# Designing a minibinder for an OmpA family protein

An arginine projects from a helix of the target, its long side chain ending in a flat, positively charged group. What should a binder place beside it? Our target is an OmpA family protein from Flavobacteriaceae, possibly a single domain of it, and our binder has 79 residues. All structures and binding changes here are a model's predictions, with nothing measured.

Target: MDKDDKCPDVAGTVANAGCPEVTEEVQKQLNDYARTILFDTGKSSIKAESTSVMVDIITILKEYPTAKFTVEGHTDSVGSQKLNQSLSESRALSVKEFLVDKGIEEFRLSAIGYGEDKPIASNNTRTGRKENRRVEINLVK

Starting binder: QSALERYKDIVDSYSGDELLELRKFFPEGVLNDFKEEGVDFGKDSEKVKSAIKAFLEEMDNAFLVIMEFMAYQARKAAQ

Folding the sequences together gives this model.
């Protein structure tokens, strides 16, 4: 019923109280955007050229207003583990703060840095290290 | 002056001996990339500096290697 729809402005399913569900395809799309986020060298500030991808991410997050996400920071293995942990934590927080400043409810987002501890590719190759240097935005189930 | 340009200037200031010490702060995978590009830390210092500067441009966390080396140099100088 439209009266019981938690997402009156967005199409959904009856099984999800009339709200759209984050599918694997949406999750992949979100992370395809997130991994293109660029940061100023040596800092946690987001580069100005990443503003458009941040807007794309915000658009998706608004389409799924009941979903919660973890913003995850990740690095490659270059540099010390301690410095990479600190850097990843600060960058994840910067992304979360950007999203909150643009209207995403703070309670929907958490930020975690994993440093170099969760590689998705080989740290022994240039291509693999590039894949490991990333932000992920993952659905909390 | 950007942080990237500052780190490049620091790299340009290193002697051949400092470059040999700095080499120890790179992980083996990165050193293998340098070797595949014909970079030999013991020979052509200008080629080594150019390769390190390109590495700094490629990776937004690459400056951590330089930061750790600078901290090492500061500790060594204080002894």
């Amino acid at each position: 019923m439209d009266k019981d729809d938690k997402c009156p402005d967005v199409a959904g399913t009856v099984a999800n109280a009339g709200c759209p569900e984050v599918t694997e395809e949406v999750q992949k799309q979100l992370n395809d955007y997130a991994r293109t986020i660029l940061f100023d060298t040596g800092k946690s500030s987001i580069k100005a050229e990443s503003t458009s991808v941040m807007v794309d991410i915000i658009t998706i997050l608004k389409e799924y207003p009941t979903a919660k996400f973890t913003v995850e920071g990740h690095t490659d293995s270059v540099g010390s583990q301690k410095l990479n942990q600190s850097l990843s934590e600060s960058r994840a927080l910067s992304v979360k703060e950007f999203l909150v400043d643009k209207g995403i409810e703070e309670f929907r987002l958490s930020a975690i840095g994993y440093g170099e501890d969760k590689p998705i590719a080989s740290n022994n190759t240039r291509t693999g290290r590039k894949e490991n240097r990333r932000v992920e935005i993952n659905l909390v189930k | 002056q950007s942080a990237l340009e500052r780190y490049k200037d620091i790299v340009d200031s290193y002697s051949g001996d400092e470059l040999l010490e700095l080499r120890k702060f790179f992980p083996e995978g990165v050193l293998n990339d340098f070797k595949e590009e014909g970079v030999d830390f013991g020979k052509d210092s200008e080629k080594v500096k150019s390769a390190i500067k390109a590495f700094l441009e490629e990776m937004d966390n690459a400056f951590l290697v330089i930061m750790e080396f600078m901290a090492y140099q500061a500790r060594k100088a204080a002894q």

That arginine is the target's Arg126, which initially meets the binder's Asp33, Glu37 and Glu58. The target also offers Arg91, Arg129 and Arg133, along with a loop running through Asp76, Val78 and Ser80. Each step makes one or more swaps in the best binder so far, the template, and is judged against it.

## Step 1: Glu37Gln/Phe63Leu

What happens when Glu37Gln/Phe63Leu removes a charge and an aromatic ring?

Prediction: The variant ranks worse. In the template, Glu37 on helix 3 forms a salt bridge with target Arg126, and Phe63 on helix 5 rests against target Gly42. Neutral glutamine cannot keep that ion pair, but the model finds no reliable pose, and either swap could be responsible.

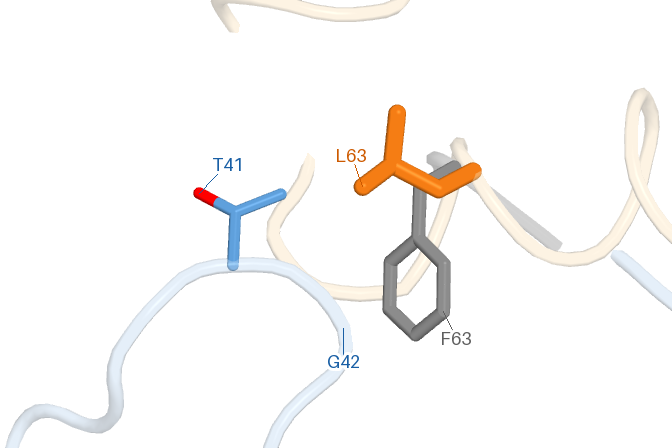
Phe63Leu near target Thr41 and Gly42, with the old side chain gray, the new one orange and target residues blue. Only one of the repeated predictions is pictured each time, with dashes for its possible hydrogen bonds; some don't hold up in repeat predictions, and the text doesn't count them.

## Step 2: Asp33Trp/Asn61His

Is there room for the rings of Asp33Trp/Asn61His?

Prediction: This pair scores below the template. Asp33, on helix 3, lies against target Arg126 and pairs with Arg129, while the binder's loop residue Asn61 hydrogen-bonds to target Asp76. The variant's placement is uncertain. Lost charge or added bulk might explain the result.

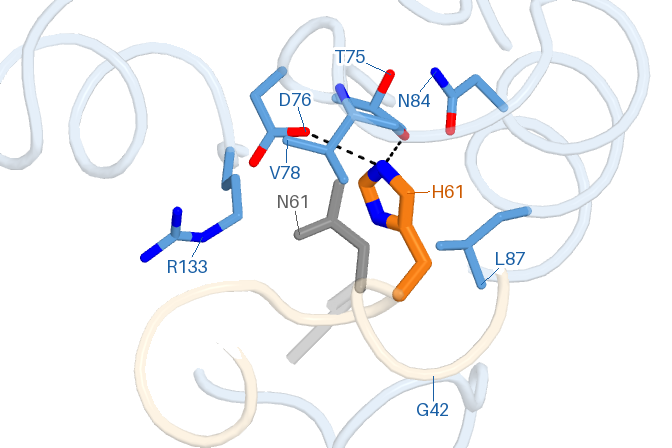
Asn61His among target residues including Asp76, Val78 and Asn84.

## Step 3: Phe55Leu/Asp60Glu

How does Phe55Leu/Asp60Glu fare, shrinking a hydrophobic residue and lengthening an acid?

Prediction: The score is about level, and the template stays. On helix 4, Leu55 gives up phenylalanine's contact with target Val78. In the following loop, Glu60 keeps aspartate's salt bridge to target Arg91. Charge may matter more than length at 60, although the swaps could offset each other.

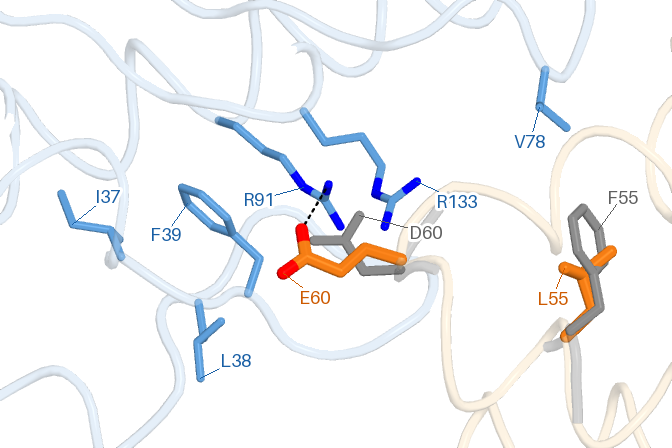
Phe55Leu/Asp60Glu with target residues including Val78, Arg91 and Arg133.

## Step 4: Val30Gln

Can Val30Gln put a polar group to use beside an arginine?

Prediction: The swap is expected to impair binding. Val30, on helix 3, leans on target Arg129, and with glutamine the model cannot dock the binder convincingly. Arginine has a hydrocarbon stem, which a compact nonpolar neighbor probably suits better than a flexible amide does.

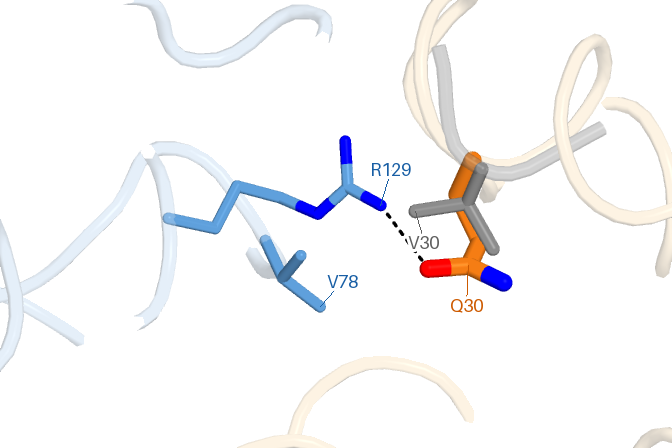
Val30Gln near target Val78 and Arg129.

## Step 5: Phe63His

What does Phe63His do with a smaller, more polar ring?

Prediction: It comes out ahead and becomes the template. His63 lacks phenylalanine's steady contact with target Gly42, but the whole binder shifts. Its Glu57 gains a backbone hydrogen bond to target Thr41, Glu58 pairs with target Arg133, and Met59 moves from Arg133 to Arg129. Pro27 and Val30 let go of target Val78 and Arg129, respectively. The benefit seems to come indirectly, through this new seating.

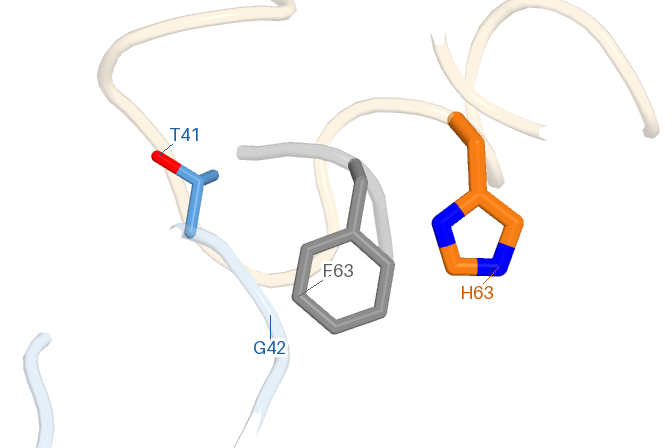
Phe63His beside target Thr41 and Gly42.

## Step 6: Asp33Ser/Asp60Ser

Can the small hydroxyls of Asp33Ser/Asp60Ser stand in for carboxylates?

Prediction: The variant is far inferior by the score, with no dependable pose. The template's Asp33 pairs with target Arg129. Asp60 pairs with target Arg91, touches Leu87 and Gly42, and hydrogen-bonds to the Gly42 backbone. Serine forms no salt bridges, a likely cause, though we cannot divide the loss between the positions.

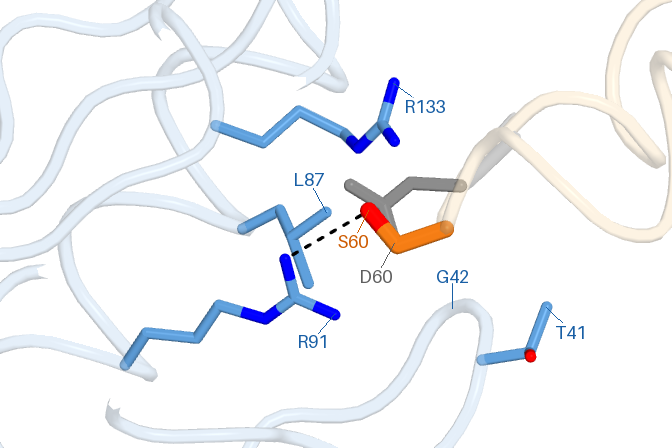
Asp60Ser with target residues including Gly42, Leu87 and Arg91.

## Step 7: Tyr14Phe

Does Tyr14Phe, which removes a hydroxyl from a binder loop, register at all?

Prediction: It ranks worse. Neither ring has a lasting contact with the target, yet the binder's Asp60 stops packing against target Gly42. The hydroxyl may support the binder's own shape, but the contacts do not establish why.

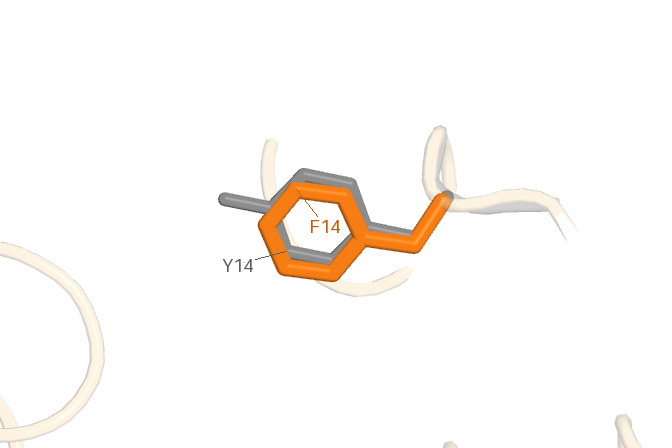
Tyr14Phe, with the old binder laid onto the new pose and no target residue near enough to draw.

## Step 8: Glu37Arg

What follows when Glu37Arg reverses a charge on helix 3?

Prediction: The design falls far behind, and its binding mode is unresolved. Glu37 had paired with target Arg126, and an arginine would probably repel that partner. This single swap supports a preference for an acid at 37, consistent with step 1.

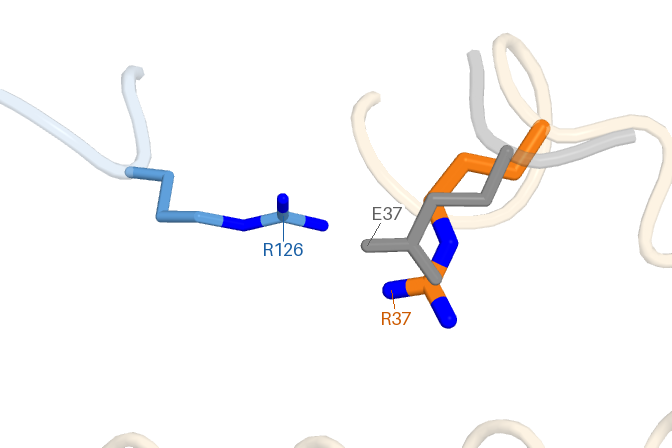
Glu37Arg beside target Arg126.

## Step 9: Glu57Lys/Asp60Lys

How does the site receive the lysines of Glu57Lys/Asp60Lys?

Prediction: They score far below the template and yield no trustworthy complex. Glu57, on helix 4, has a backbone hydrogen bond with target Thr41, which lysine could in principle retain. Lys60 would put positive charge where aspartate paired with target Arg91. That makes it the likelier cause, though neither swap is tested alone.

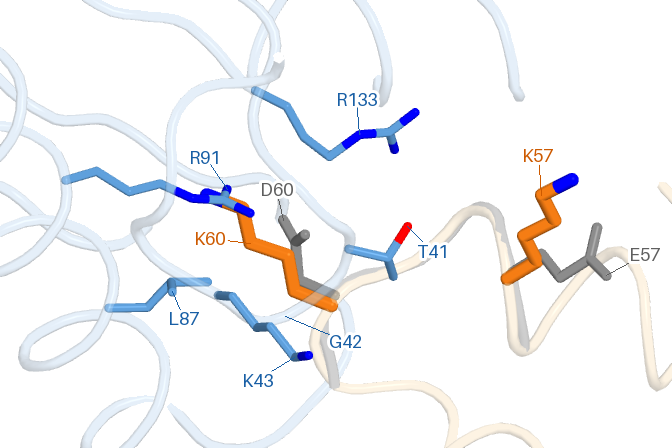
Glu57Lys/Asp60Lys laid onto the earlier pose, near target residues including Thr41, Lys43 and Arg91.

## Step 10: Asp33Glu/Leu56Lys

What about Asp33Glu/Leu56Lys, a longer acid together with a new positive charge?

Prediction: Binding is predicted to be greatly impaired. Asp33 had nestled against target Arg126 and paired with Arg129, whereas Leu56, on helix 4, only grazed target Thr41. The model cannot settle on a pose. Glutamate might fit poorly, or lysine might be unwelcome near so many arginines.

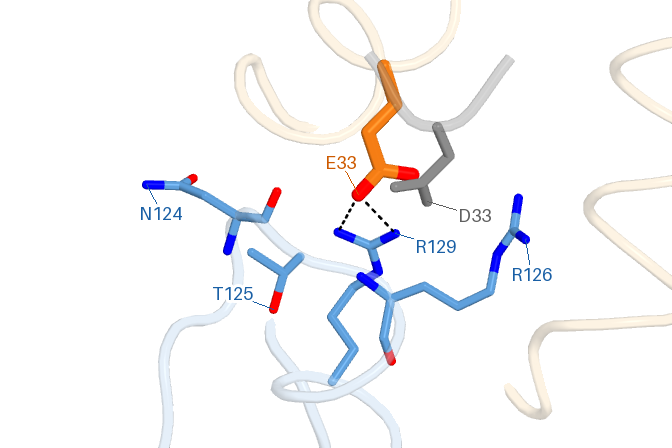
Asp33Glu near target Asn124, Thr125, Arg126 and Arg129.

## Step 11: Lys24Gly

Does it matter if Lys24Gly strips a side chain from helix 2?

Prediction: The variant is inferior by the score and docks ambiguously. Lys24 has no persistent target partner, so contacts offer no explanation. Glycine tends to destabilize helices and may loosen the binder's fold.

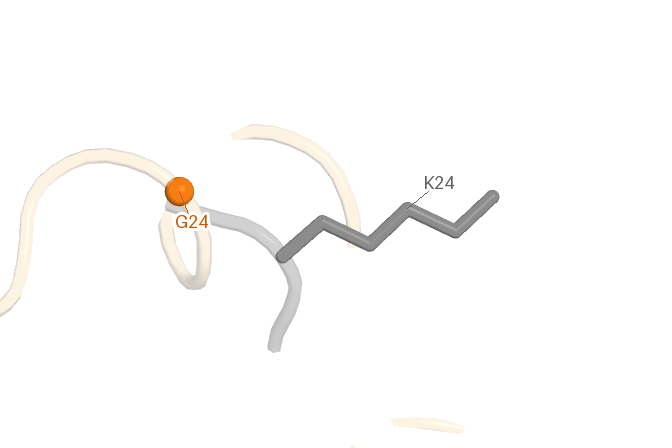
Lys24Gly, with no target residue close enough to show.

## Step 12: Glu57Lys/Met59Glu

Where does Glu57Lys/Met59Glu lead, with an acid now offered near target Arg129?

Prediction: It ranks far worse, leaving no credible pose. The binder's loop residue Met59 had covered target Val78 and Arg129. Glutamate would bring charge against that valine and near target Asp76, plausibly a poor match. However, Lys57 replaces the binder's link to target Thr41 and also appeared in step 9, so it may contribute.

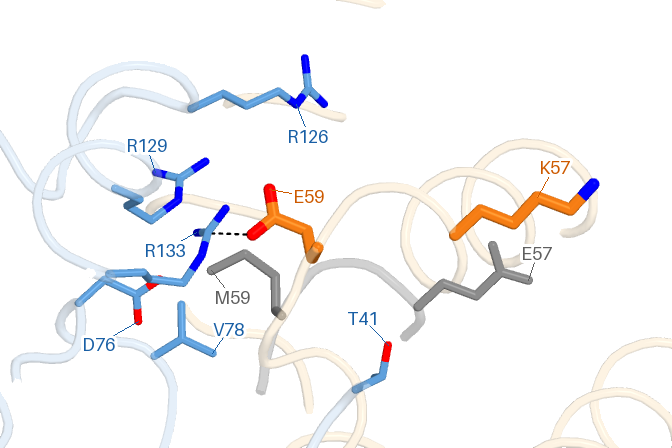
Glu57Lys/Met59Glu with target residues including Thr41, Asp76, Val78 and Arg129.

## Step 13: Val48Thr/Met59Tyr

What do the hydroxyl-bearing side chains of Val48Thr/Met59Tyr bring?

Prediction: The pair scores far above the template and replaces it. Tyr59 keeps methionine's contacts with target Val78 and Arg129, adds packing against Asp76, and hydrogen-bonds to Arg129. The binder's Asn61 now touches target Leu83, while Asp33 and Glu58 no longer pack against target Arg126.

Position 48, on helix 4, has no steady target contact before or after. Tyrosine, with a nonpolar face and a polar tip, is therefore the probable source of the gain, though it is not isolated.

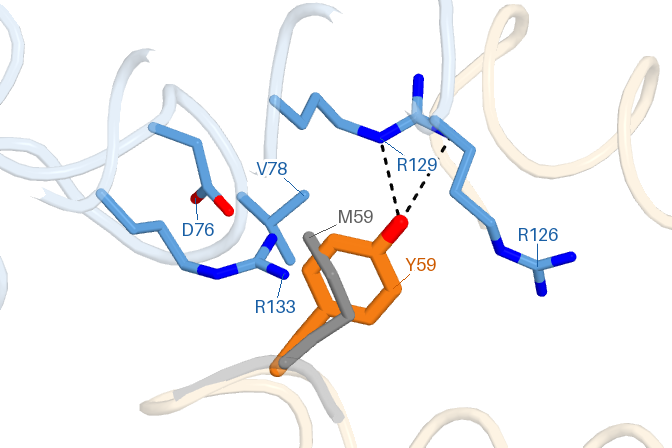
Met59Tyr among target Asp76, Val78, Arg126, Arg129 and Arg133.

## Step 14: Tyr59Trp

How does the larger ring system of Tyr59Trp compare?

Prediction: It comes out far behind, and the model cannot place it with confidence. Tyr59 fitted against target Asp76, Val78 and Arg129. Tryptophan is broader and lacks the hydroxyl, so it may crowd this spot or forfeit the hydrogen bond to Arg129.

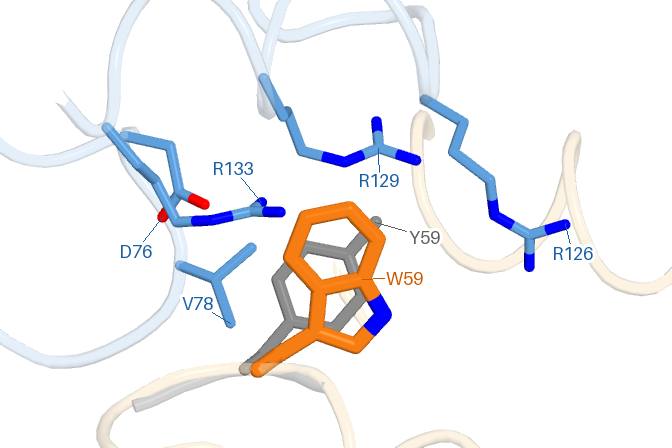
Tyr59Trp with target residues including Asp76, Val78 and Arg129.

## Step 15: Glu58Tyr/Asp60Tyr

What if Glu58Tyr/Asp60Tyr flanks Tyr59 with more tyrosines?

Prediction: The result is far inferior by the score, with an uncertain pose. Glu58, on helix 4, had bridged target Arg126 and Arg133, and Asp60 had paired with target Arg91. Aromatic rings can stack on arginine, but here they apparently cannot make up for the lost charges. Their separate effects are unknown.

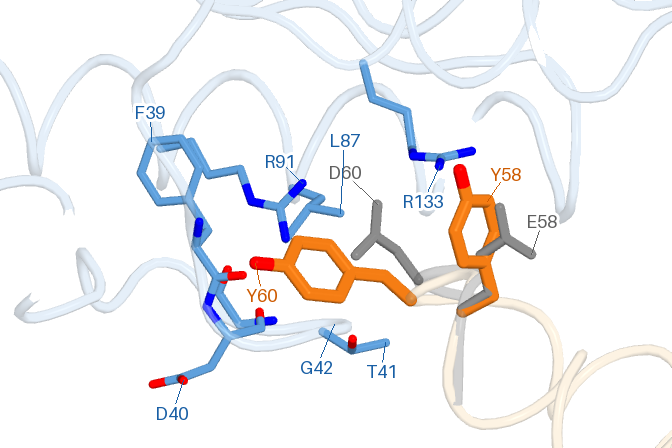
Glu58Tyr/Asp60Tyr laid onto the earlier pose, near target residues including Gly42, Arg91 and Arg133.

## Step 16: Ser50Ala/Phe55Leu

How does Ser50Ala/Phe55Leu, entirely within helix 4, affect this template?

Prediction: It is expected to improve binding, and both swaps carry forward. Position 50 has no stable target contact either way, and Leu55 again gives up target Val78. The pose shifts, bringing the binder's Leu4, Pro27 and Val30 against target Thr41, Val78 and Arg129, respectively. Glu57 and Asp60 lose their hydrogen bonds to target Thr41 and Gly42, and Glu58 its salt bridge to target Arg133.

Alanine may steady the helix, or leucine may allow a closer fit. Since Leu55 appeared in the level result of step 3, in different company, neither swap can claim the credit.

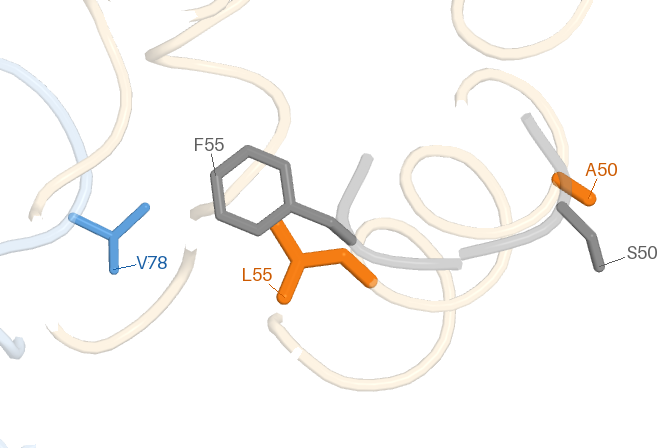
Ser50Ala/Phe55Leu, with target Val78 drawn.

## Step 17: Asp33Glu

What does Asp33Glu do on its own, adding a methylene while keeping the charge?

Prediction: It ranks far worse. The template's Asp33 forms a salt bridge with target Arg129, while the glutamate variant has no convincing pose. Reach and geometry seem to matter as well as charge, which suggests this swap could also account for step 10.

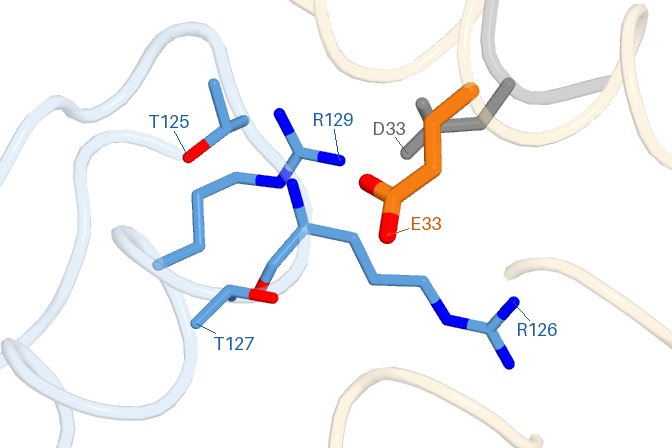
Asp33Glu laid onto the earlier pose, near target Thr125, Arg126, Thr127 and Arg129.

## What this target wants

The best design is the template from step 16, carrying Val48Thr/Ser50Ala/Phe55Leu/Met59Tyr/Phe63His. It scores far above the starting binder, and its interface is predicted with confidence.

Final binder: QSALERYKDIVDSYSGDELLELRKFFPEGVLNDFKEEGVDFGKDSEKTKAAIKALLEEYDNAHLVIMEFMAYQARKAAQ

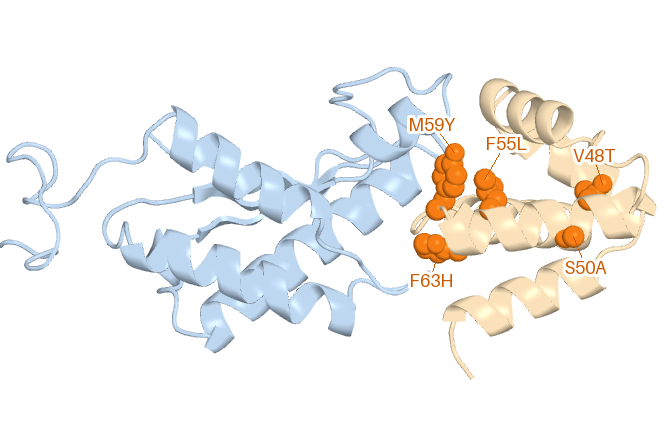
The final complex, with the target pale blue, the binder pale orange and side chains that differ from the start as orange spheres.

The predictions favor acids facing the target's arginines: binder Asp33 at Arg129, Glu37 and Glu58 at Arg126, and Asp60 at Arg91. Position 33 prefers the short aspartate, whereas 60 appears to tolerate glutamate.

They also favor tyrosine at 59, lying against target Asp76, Val78, Arg129 and Arg133, and a compact nonpolar valine at 30. Histidine ranks above phenylalanine at 63 and touches target Gly42 in the final pose.

Other binder contacts are little tested or untested. Leu4 and Pro27 meet target Thr41 and Val78, Asn61 hydrogen-bonds to Asp76, Asn84 and the Val78 backbone, Leu64 covers Leu83, Asn84 and Leu87, and Glu68 hydrogen-bonds to the Ser80 backbone.

The predictions argue against neutralizing or reversing the acids that face arginines, lengthening Asp33, or putting tryptophan at 59. They also favor keeping Tyr14 and avoiding glycine at 24, even though neither position steadily touches the target.